Mutating a minibinder against a methyltransferase subunit

The target is DNA-methyltransferase subunit M of a type I restriction-modification system from an unclassified Methanosarcina, possibly just one domain of it.

Target sequence: MQSIEQMSYLFSMKKLEDMDVLEQGWANVNGQVYVSIYEGHEDCRWSEWKHKPAEEMMKHVRDVVFPFIKNIHDGERFFRSI

Starting binder sequence: SAEELDRMFERNWNRGTELWDISERRGLTSAEMSEFLRVLKILIALAPIFVKRMRLRKAGIDPDQ

All structures and binding effects here are computed, and only experiments could confirm them.

The first mutant is Arg53Glu. Arg53, on the binder's second helix, forms a salt bridge with target Glu76 and lies near target Arg80. The mutation is predicted to be harmful, so the starting binder remains the working design. The model finds no reliable bound arrangement, but a plausible cause is that reversing the charge turns attraction to Glu76 into repulsion.

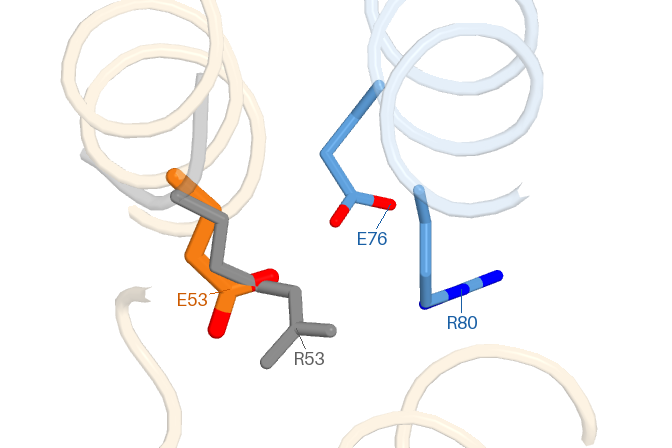
Arg53Glu, with the old side chain in gray, the new one in orange, and target Glu76 and Arg80 in blue. Throughout, dashed lines are the polar contacts of just the one model drawn; the text counts only contacts that most of the models share.

Glu24Trp replaces a first-helix residue that only grazes target Arg62. By the model, binding is about as likely as before, and the mutation is not kept. The tryptophan rests against target Met58, while binder Phe36 loses its contact with that residue and other packing shifts. The gains and losses may simply cancel.

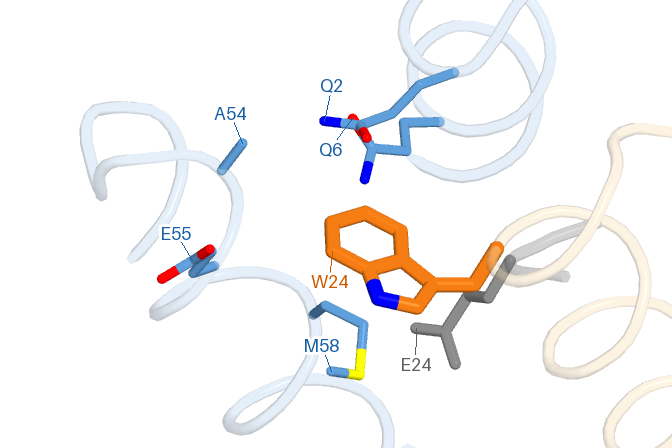
Glu24Trp near target Gln6, Glu55 and Met58, with the old binder overlaid on the new pose.

Thr17Gln alters a first-helix position with no consistent target contact. This mutant is more likely to bind, by the model, and becomes the working design. The glutamine has no steady partner on the target either, so the contacts do not explain the gain.

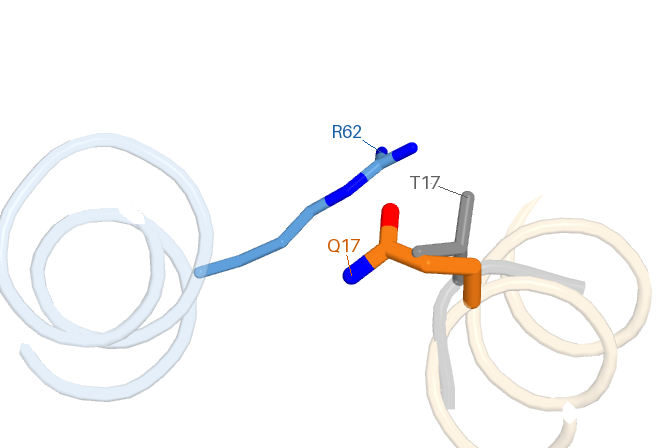
Thr17Gln, shown with target Arg62.

Met54Arg changes a second-helix residue lying against target Gly75, Glu76 and Phe79. It is predicted to be harmful, and methionine stays. Arginine still touches Glu76 and Phe79, but loses Gly75 and forms no salt bridge. A charged group is probably a poor substitute for nonpolar packing beside the aromatic ring.

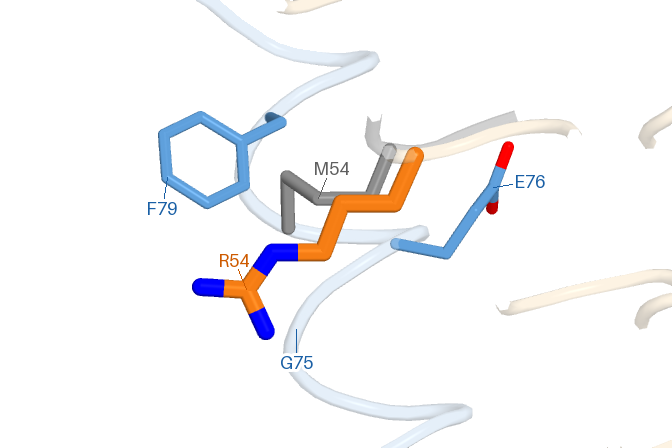
Met54Arg beside target Gly75, Glu76 and Phe79.

Leu40Val shortens a second-helix side chain that touches target Phe66. The predicted effect is neutral, so the working design keeps leucine. Valine holds on to Phe66 and also meets target Tyr9, which suggests that a smaller hydrophobic residue can do the same job.

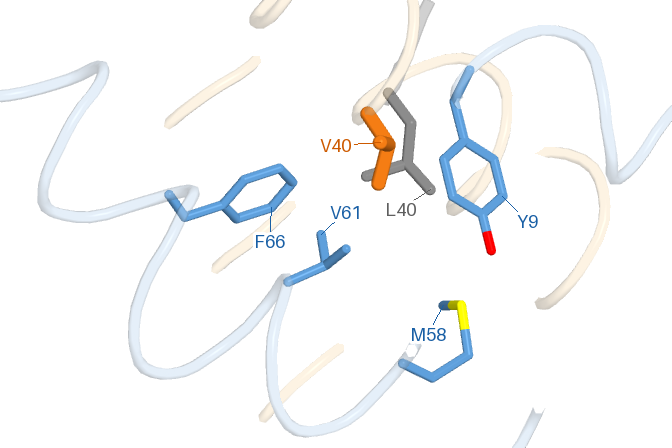
Leu40Val among target Tyr9, Met58, Val61 and Phe66.

Leu37Ala trims a residue one turn away, which rests on target Tyr9. By the model, the mutant is far more likely to bind, and Leu37Ala joins Thr17Gln in the working design. Alanine still touches Tyr9. In addition, binder Leu40 reaches Tyr9, binder Ile44 reaches target Leu16, and binder Arg55 hydrogen-bonds to the backbone of target Val35. Gains spread so far along the helix suggest that removing bulk lets it settle better against the target.

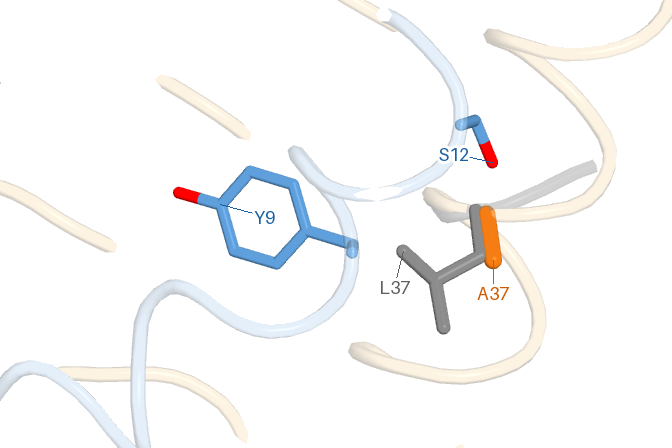
Leu37Ala near target Tyr9 and Ser12, with the old binder overlaid on the new pose.

Trp20Leu replaces a first-helix ring that contacts target Tyr9, Met58, Val61, Arg62 and Phe66. The mutation is predicted to be very harmful and is dropped. Leucine retains only Arg62 and Phe66. It probably cannot cover the surface that the broad indole spans, and new packing elsewhere does not appear to compensate.

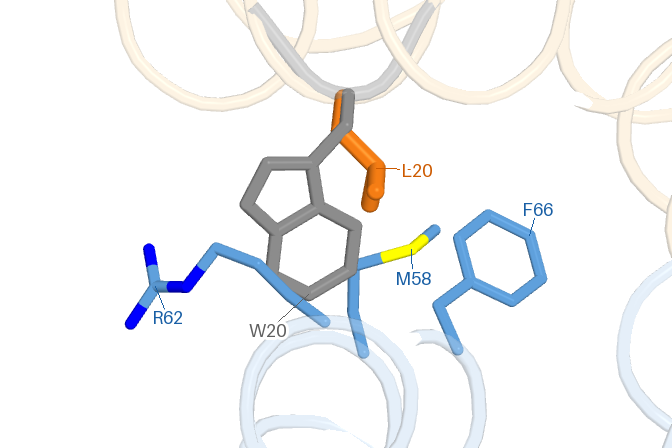
Trp20Leu near target Met58, Arg62 and Phe66, with the old binder overlaid on the new pose.

Arg55Met alters the second-helix residue that touches Val35 in a target loop and hydrogen-bonds to its backbone. Binding becomes less likely in the model, so arginine stays. Methionine lies against target Tyr34 instead. Its side chain cannot donate a hydrogen bond, a loss that may outweigh a new salt bridge between binder Asp21 and target Arg62.

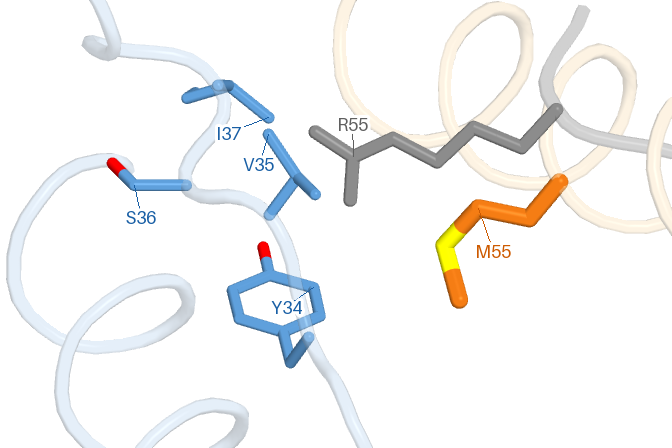
Arg55Met beside target Tyr34, Val35, Ser36 and Ile37.

Arg55Phe puts an aromatic ring in place of the same partner of target Val35. This is predicted to be very harmful and is also set aside. The ring contacts target Glu23 and Tyr34, while binder Ile44 and Met54 lose some packing. Both nonpolar replacements find something to touch but give up the backbone hydrogen bond, suggesting that this bond helps position the helix.

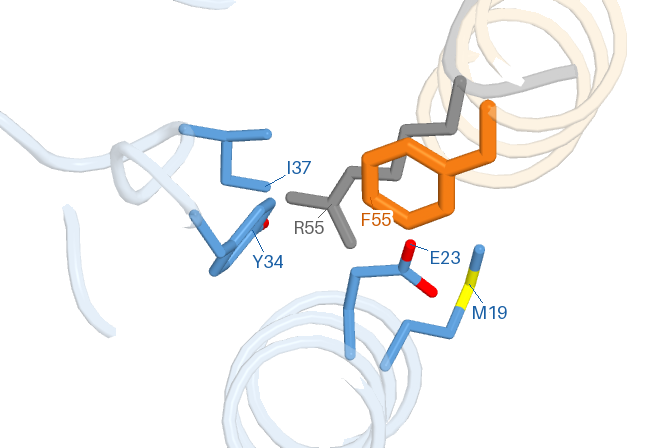
Arg55Phe near target Met19, Glu23, Tyr34 and Ile37, with the old binder overlaid on the new pose.

Asp6Gln removes a charge from the first helix, where Asp6 hydrogen-bonds to target His73 and forms a salt bridge with target Arg80, close to target Glu76. The model makes this mutant much less likely to bind, and it is not kept. Glutamine preserves the hydrogen bond and touches target Arg77, but cannot form the salt bridge, which is a likely cost.

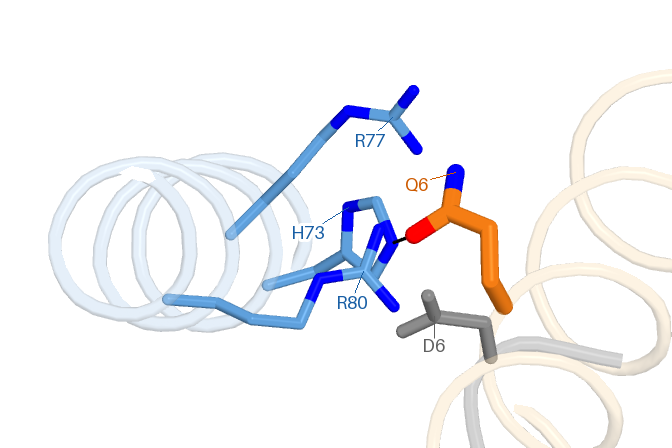
Asp6Gln with target His73, Arg77 and Arg80.

Asp6Glu keeps the charge facing target His73 and Arg80 and lengthens the side chain by one carbon. It too is predicted to be very harmful, so aspartate remains. Glutamate bonds to His73 and forms salt bridges with target Arg77 and Arg80, although binder Ala2 loses its contact with Arg80. These contacts do not readily explain so large a penalty. Taken together, the two mutants suggest that aspartate's short reach matters, and that charge alone is not enough.

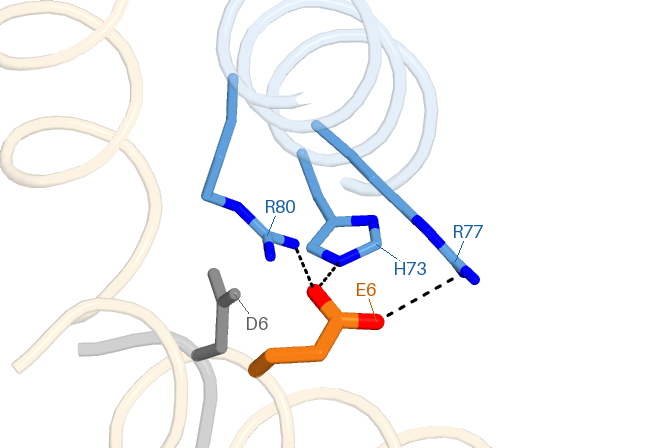
Asp6Glu with target His73, Arg77 and Arg80.

Arg26Glu reverses a first-helix charge that has no steady contact with the target. The prediction is that it is harmless but no improvement, and the working design is unchanged. Glutamate also lacks a target partner, which may explain the tolerance, though nearby binder Ser23 gains a hydrogen bond to target Tyr9.

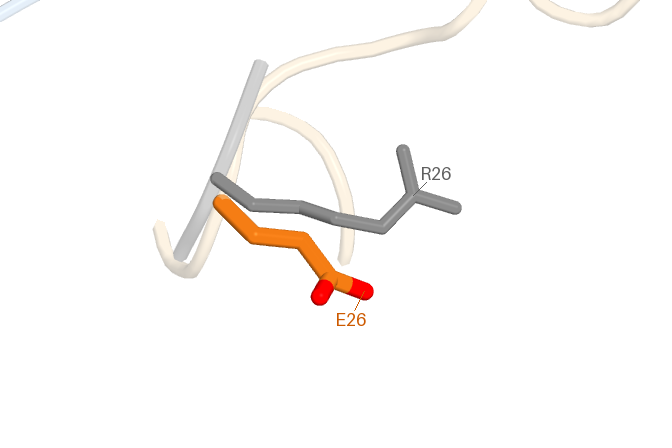
Arg26Glu, with no target residue close enough to be drawn.

Phe9Met + Leu40Met + Ile44Leu exchanges hydrophobic residues on both helices. Binder Phe9 touches target His73; Leu40 touches target Tyr9, Leu10 and Phe66; and Ile44 touches target Ser12, Met13, Lys15 and Leu16. The combination is far less likely to bind, by the model, and is discarded. Binder Met9 adds target Ile69, but Met40 loses Leu10, and Leu44 loses Lys15 and Leu16. A poorer fit along that target helix may be responsible, although no single mutation can be blamed.

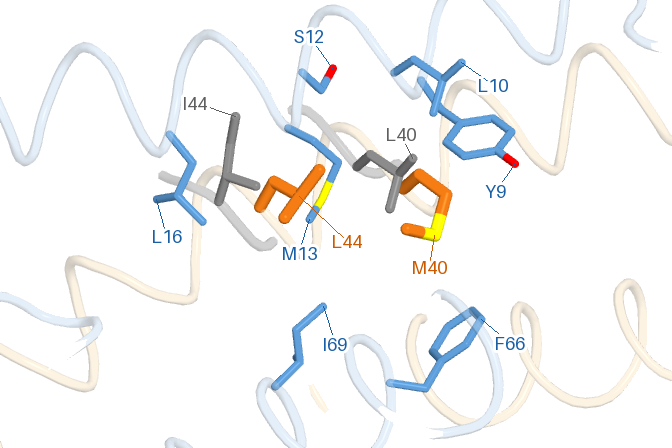
Leu40Met + Ile44Leu among target Tyr9, Leu10, Ser12, Met13, Leu16 and Phe66.

Glu24Leu + Ala47Val + Arg57Glu also spans both helices. Binder Glu24 now forms a salt bridge with target Arg62, Ala47 touches target Ile72, and Arg57 pairs with target Glu76 while lying against target Phe79 and Arg80. The set is predicted to be helpful, and all three mutations enter the working design. Leu24 meets target Met58, and Val47 meets target Leu16 and Ile69. Glu57 touches Glu76, Phe79 and Arg80, losing the salt bridge and trading a like-charged neighbor in Arg80 for one in Glu76. Added hydrophobic packing may outweigh the lost salt bridges, but the individual contributions cannot be separated.

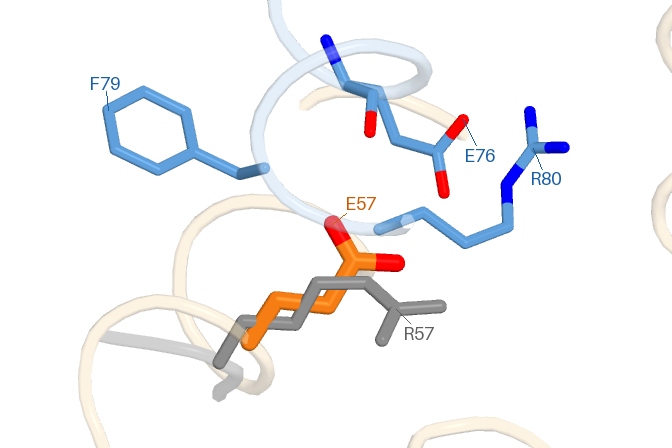
Arg57Glu beside target Glu76, Phe79 and Arg80.

Phe36Trp enlarges a second-helix ring that sits against target Tyr9. The model rates binding as less likely, and phenylalanine stays. Tryptophan contacts target Phe66 instead, binder Ala37 loses Tyr9, and binder Arg55 loses packing with target Val35 and a hydrogen bond to the backbone of target Ser36. As at neighboring position 37, extra bulk may hinder the seating of the helix.

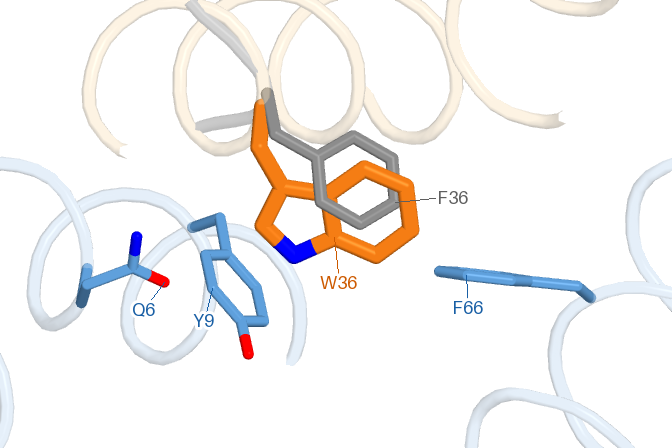
Phe36Trp near target Gln6, Tyr9 and Phe66, with the old binder overlaid on the new pose.

Arg53Val puts a small nonpolar residue in place of the arginine that pairs with target Glu76 near target Arg80. It is predicted to be very harmful and is not adopted. No dependable complex emerges, so there are no new contacts to read. Since both valine and glutamate fare worse than arginine, losing the long, positive partner of Glu76 is the likely common cause.

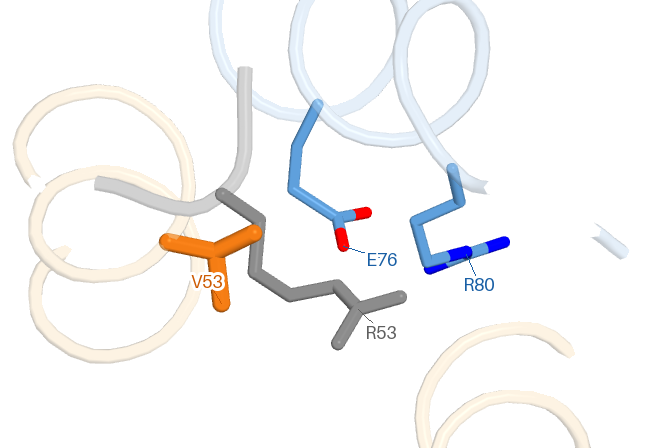
Arg53Val with target Glu76 and Arg80.

The best design overall carries Thr17Gln + Glu24Leu + Leu37Ala + Ala47Val + Arg57Glu. By the model, it is far more likely to bind than the starting binder, and its interface is predicted with confidence.

Final binder sequence: SAEELDRMFERNWNRGQELWDISLRRGLTSAEMSEFARVLKILIALVPIFVKRMRLEKAGIDPDQ

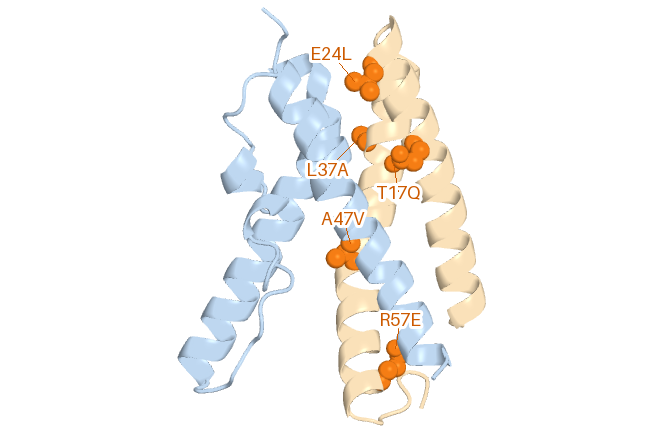
The whole final complex, with the target in pale blue, the binder in pale orange, and side chains that differ from the start as orange spheres.

Against this target, the predictions favor a hydrophobic face with carefully matched side-chain sizes. The binder does best with a broad ring, Trp20, over target Met58, Val61, Arg62 and Phe66, and a small residue, Ala37, against target Tyr9. Binder Phe36, Leu40 and Ile44 line the target helix running from Tyr9 to Leu16, with valine tolerated at 40 in an earlier design. Binder Leu24, Val47 and Glu57 are favored as a group, and Gln17 for no evident reason.

Around that face, the predictions favor specific polar anchors on the binder: a short acidic Asp6 for target His73 and Arg80, a positive Arg53 for target Glu76, and a hydrogen-bond donor, Arg55, for the backbone of target Val35 and Ser36. They argue against replacing these anchors, even with glutamate at 6, and against shrinking Trp20, adding bulk at 36 or 37, or putting arginine where Met54 lies against target Phe79.